Nanobody variants against a bacterial MepB family protein

The target is a bacterial MepB family protein, or possibly one domain of it: MKSANTSTNVNILPNELKTVKELIYDNHGFDLTNLKFSTESLEYGACSFELNNKKIQYRVAKITPLKSGHFVTIWQRNKDGITEPFHISDDLDFIIIAAKRENNFGQFIFPKFVLAEKGIITNNNKEGKRGIRVYPPWDTVASKQAEKTQTWQTKYFFTIDDGNSSNKDLIRRLLF

The starting binder is this nanobody, numbered sequentially rather than by an antibody scheme: EVQLVESGGGLVQAGGSLRLSCVASGISLNLYLGAWYRQPPGNERDWVATIYRSRTAYADSVKGRFTVSRDNAKNTLYLQMNSLEPEDTATYYCWDLLRDIWGQGTLVTVSS

All structures and outcomes here are computed, with effects judged at the predicted interface rather than measured.

The first variant combines R55M and L98R. Binder R55, in CDR2, rests against target I24 and I160 and hydrogen bonds to the D161 backbone, while L98, in CDR3, lies against target N103 and F105. Following these changes, the complex shows impaired predicted binding. The variant has no reliable placement on the target. Methionine cannot make arginine's side-chain hydrogen bonds, and R98 brings charge to an aromatic contact, so either could be responsible.

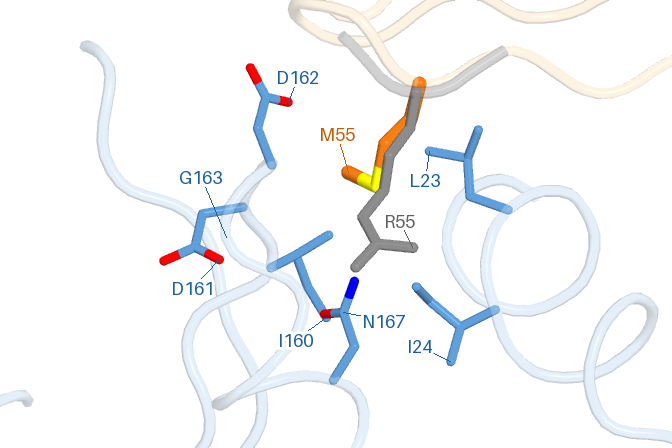
R55M near target I24, I160 and D161, with the old side chain gray, the new one orange and target residues blue. Here and below, any dashes link polar atoms that lie close in one sampled model; the text goes by what most predictions agree on, which may be fewer bonds.

Next come Y52F and L97F. Binder Y52 touches target L23 and I160, and L97 sits against the target helix at N15 and E16, with a backbone hydrogen bond to K100. The predicted consequence is greatly weakened binding. The bound arrangement is uncertain, so contacts cannot show whether the lost hydroxyl, the added bulk or their combination matters.

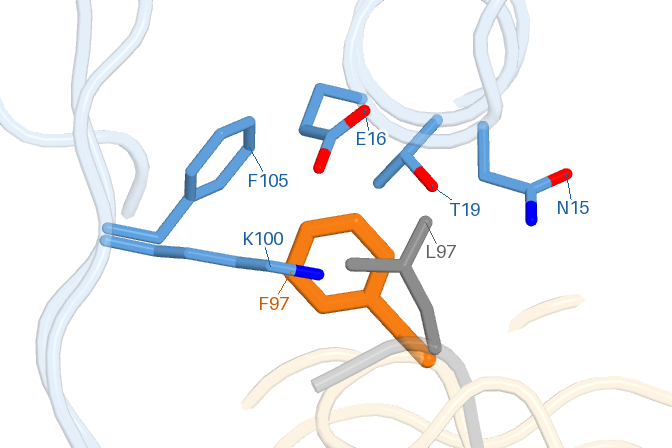
L97F beside target N15, E16, T19, K100 and F105.

L33Q replaces a CDR1 leucine that touches target T19, and R55S shortens the arginine that reaches I24, I160 and D161. Predicted affinity for the target is much worse, and no dependable complex emerges. Both changes put a polar group in place of a packing contact, which may be the cost.

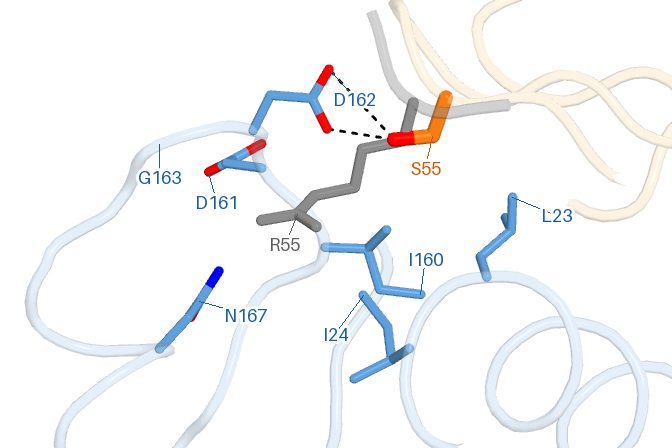
R55S with target I24, I160 and D161 among the surrounding residues.

L31N alters a binder residue with no consistent target contact, while L97F again enlarges the one beside target N15, E16 and K100. This variant behaves as a compromised binder in the prediction, without a settled position on the target. L97F has now lost twice, but with a different partner each time, so its own effect is unknown.

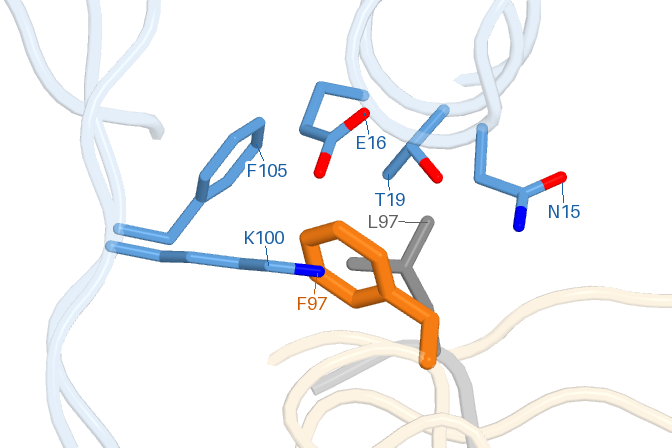
L97F and the neighboring target residues N15, E16 and K100.

T50A and S54Y both fall in CDR2. Binder T50 hydrogen bonds to target E22 and touches L23, and S54 makes backbone and side-chain hydrogen bonds to D162. Against the running best, still the starting design, the variant loses heavily on predicted affinity. Its placement is unresolved. Small hydroxyl side chains plausibly suit these acidic partners, whereas alanine lacks the donor and tyrosine holds it much farther out.

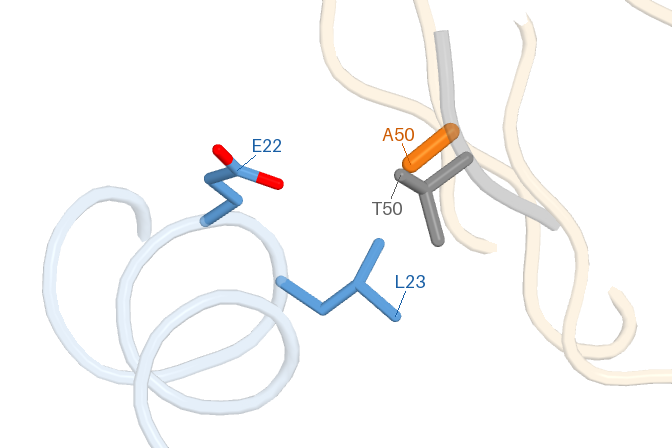
T50A next to target E22 and L23.

Y32L removes a binder ring that leans on target N103, and R55P replaces the arginine at I24, I160 and D161. With these changes, modelled binding is impaired, and there is no trustworthy fit to inspect. Proline gives up arginine's reach and restricts the backbone, which may disturb CDR2, though Y32L could contribute.

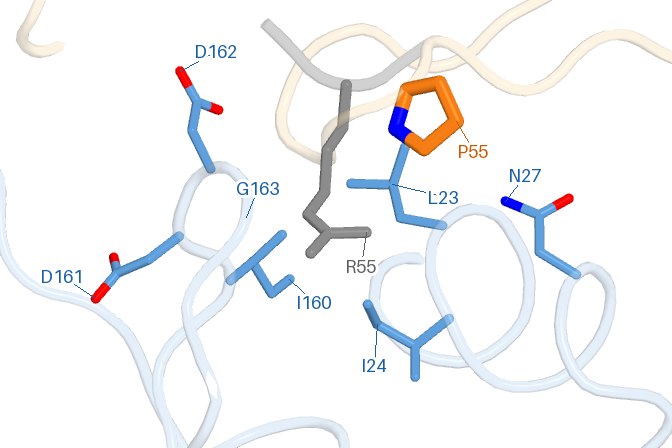
R55P laid onto the earlier design's pose, near target I24, I160 and D161.

L31Q changes the CDR1 leucine that lacks a regular target partner, and Y52D replaces the ring against target L23 and I160. The expected consequence is weakened binding. The model does not place this variant convincingly, but a short, charged aspartate seems a poor match for those hydrophobic side chains.

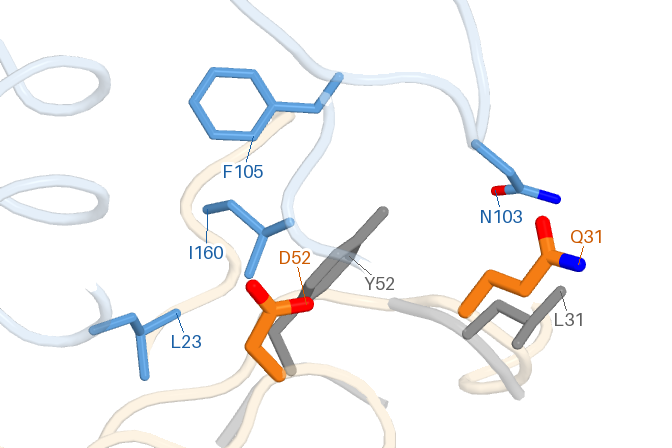
Y52D and L31Q laid onto the earlier design's pose, with target L23, N103, F105 and I160.

R55K keeps the binder's positive charge beside target I24, I160 and D161, and L97I moves a branch point in the side chain touching N15 and E16. Computed affinity worsens, again with no clear docking arrangement. Every replacement of R55 has been part of a losing variant, which suggests that its guanidinium group matters beyond charge, although none was tested alone.

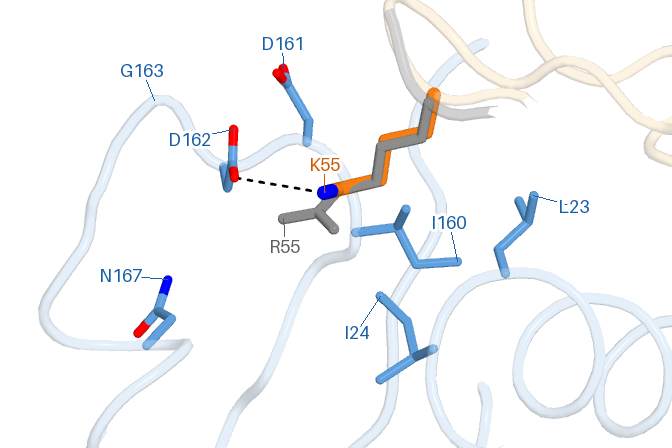
R55K among target residues including I160, D161 and D162.

L97F and L98F alter adjacent CDR3 leucines, the first touching target N15, E16 and K100, the second N103 and F105. This variant behaves as an improved binder in the model and becomes the running best. F97 keeps the old contacts and adds packing against target K100 and F105. F98 spreads along K100, E102, N103, N104 and F105, and binder L31 now touches N103. The broad rings probably cover this strand and loop better than leucines do. Given the earlier losses with L97F, the gain belongs to the pair.

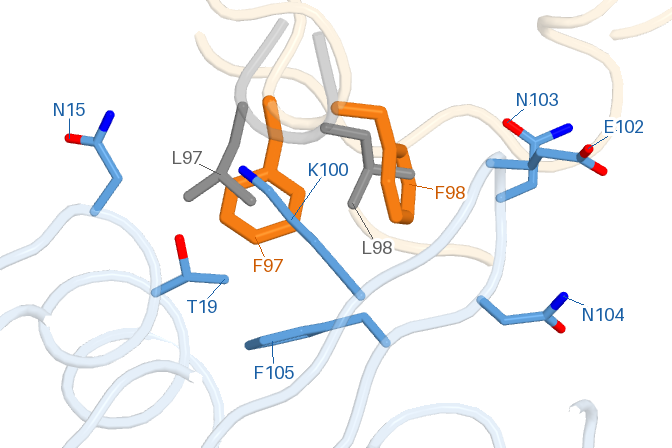
L97F and L98F with target residues including N15, K100, N103 and F105.

On that background come Y52F and T56D. Binder Y52 now lies against target I160 and D161, while T56 only grazes L23 and N27. Against the running best, the variant loses on predicted affinity. F52 adds contact with target L23, and binder R55 gains a hydrogen bond to the L23 backbone and contact with D162. However, D56 finds no stable partner, and binder R53 loses its salt bridge to D161. Added negative charge near the target's acidic loop may be unfavorable, but the two changes are not separated.

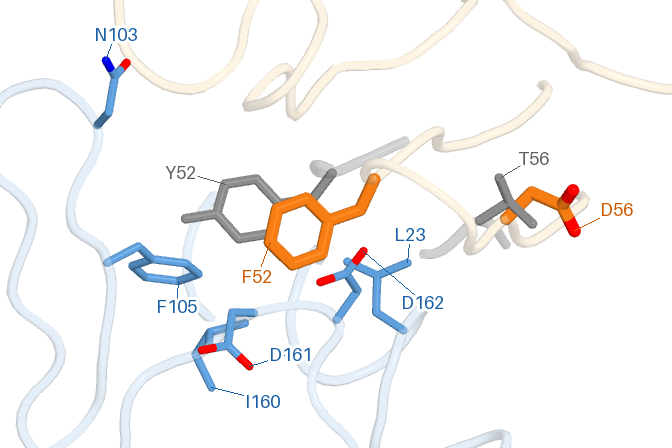
Y52F and T56D, with target L23, I160, D161 and D162 among the residues drawn.

L31P replaces the binder leucine now touching target N103, and F97S removes the ring that meets N15, E16, K100 and F105. Following both changes, predicted binding is severely impaired, and the complex is poorly defined. Serine probably leaves the space between the target's helix and strand unfilled, and proline may also distort CDR1.

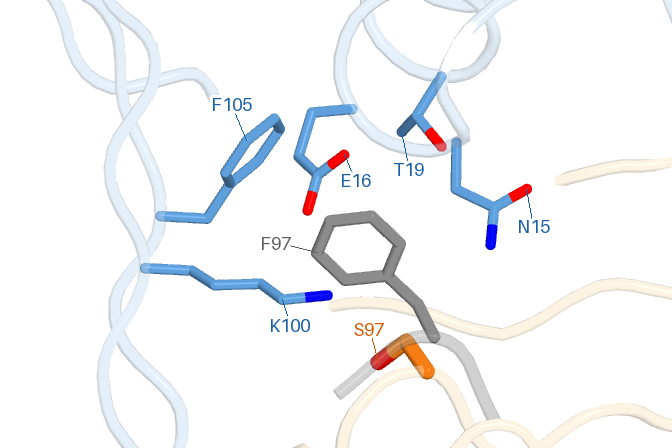
F97S laid onto the earlier design's pose, near target N15, E16, K100 and F105.

F97Y and F98Y add a hydroxyl to each CDR3 ring, one lying between target E16 and F105, the other along the stretch from K100 to F105. The computed consequence is sharply weakened binding, with no credible bound structure. At least one site may lack room or a hydrogen-bond partner for the hydroxyl, so being aromatic is apparently not enough.

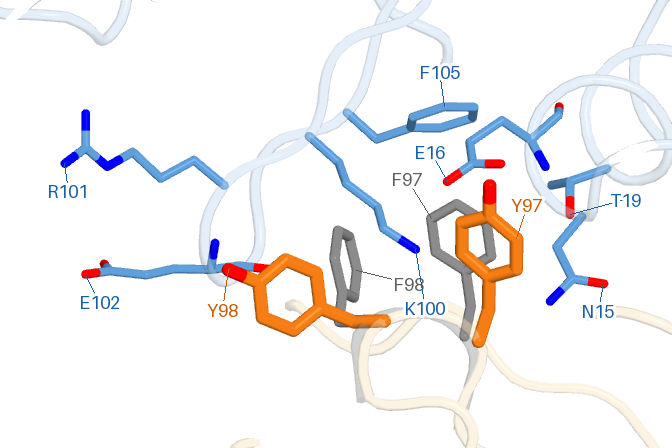
F97Y and F98Y laid onto the earlier design's pose, near target E16, K100, E102 and F105.

L33M changes the binder's contact with target T19, and F98M replaces the ring covering K100 and E102 through F105. Expected affinity for the target falls steeply, and the placement is again uncertain. Methionine is hydrophobic but flexible, so the loss may reflect a need for shape at one or both positions.

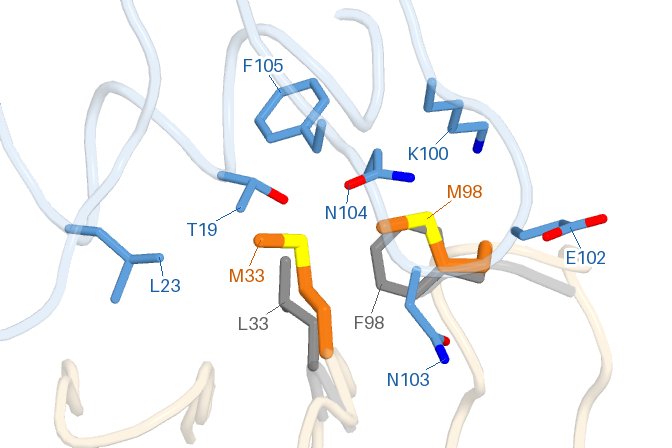
F98M and L33M with target residues including T19, K100, N103 and F105.

L29V shortens a CDR1 residue with no lasting target contact, and Y52F removes the hydroxyl from the ring against target I160 and D161. The variant is predicted to be an improved binder and becomes the running best. V29 still has no consistent partner, while F52 reaches target L23 and F105 as well. Binder Y32 gains contact with N103, and R53 hydrogen bonds to that residue's backbone. Binder L31 lets go of N103, and F97 loses its backbone bond to K100. A plain ring may suit this hydrophobic patch, but Y52F also appeared in two losing variants, so any benefit seems to depend on context, and L29V could act indirectly.

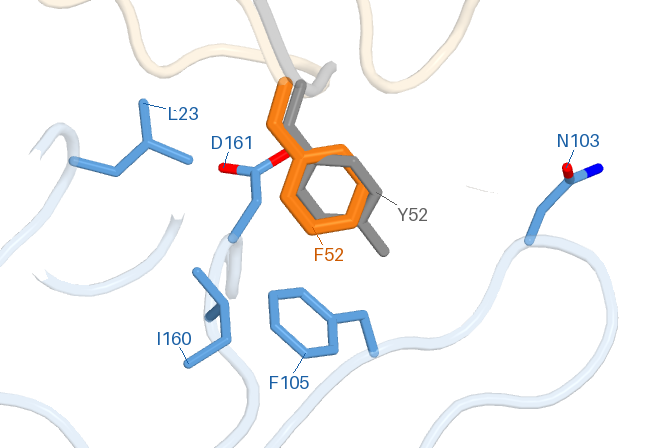
Y52F among target L23, N103, F105, I160 and D161.

Y32S and R53G each trim a large binder side chain. Y32 rests on target N103, and R53 bonds to the N103 backbone and touches D161. Against the running best, the variant wins by a wide margin on predicted affinity, and both changes are kept. S32 only brushes N103, and G53 hardly meets D162. The gains lie nearby: binder F52 now touches D162, and S54 forms hydrogen bonds with the D162 backbone, one from its own backbone. Binder L33 and F52 lose contact with target F105, and R55 leaves I24. Less bulk, or glycine's flexibility, may let CDR2 settle against the acidic loop, though neither change can be credited alone.

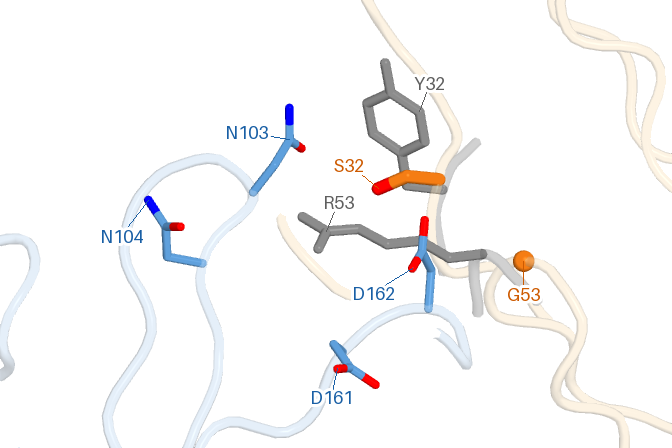
R53G and Y32S near target N103, N104, D161 and D162.

This variant is the best overall, carrying L29V, Y32S, Y52F, R53G, L97F and L98F. It has a confidently modelled interface and is predicted to bind far better than the start. Its sequence is: EVQLVESGGGLVQAGGSLRLSCVASGISVNLSLGAWYRQPPGNERDWVATIFGSRTAYADSVKGRFTVSRDNAKNTLYLQMNSLEPEDTATYYCWDFFRDIWGQGTLVTVSS

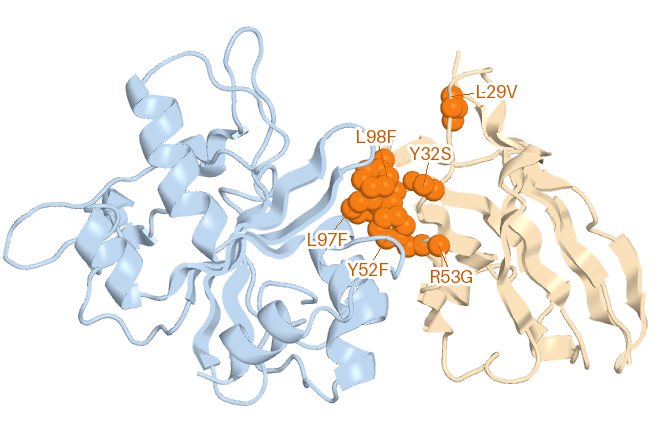
The whole final complex, with the target pale blue, the binder pale orange and side chains that differ from the start as orange spheres.

For this target, the predictions favor phenylalanines together at binder positions 97 and 98, the first against target E16, T19, K100 and F105, the second along K100 and E102 through F105. They favor an uncharged ring at 52, against target L23 and I160 through D162, with phenylalanine in the best combination. At the acidic loop they favor small residues, G53 and S54, alongside R55, which in the final model forms a salt bridge with target D161 and hydrogen bonds to N167 and the backbones of D161 and S165. A small residue at 32 accompanies that arrangement.

The rest of the modelled interface is worth preserving, though much of it was never varied. Binder L33 meets target T19, Y37 bonds to K18, W47 and T50 bond to E22, and A57 lies against E22. In CDR3, W95 and D100 engage target N15, and R99 bonds to N103.

The predictions argue against replacing R55, putting aspartate at 52 or 56, a large ring at 54, alanine at 50, glutamine or methionine at 33, or the other substitutes tried at 97 and 98. All of this rests on paired changes, and L97F and Y52F show that changes which lose together can both belong in a design with stronger predicted binding.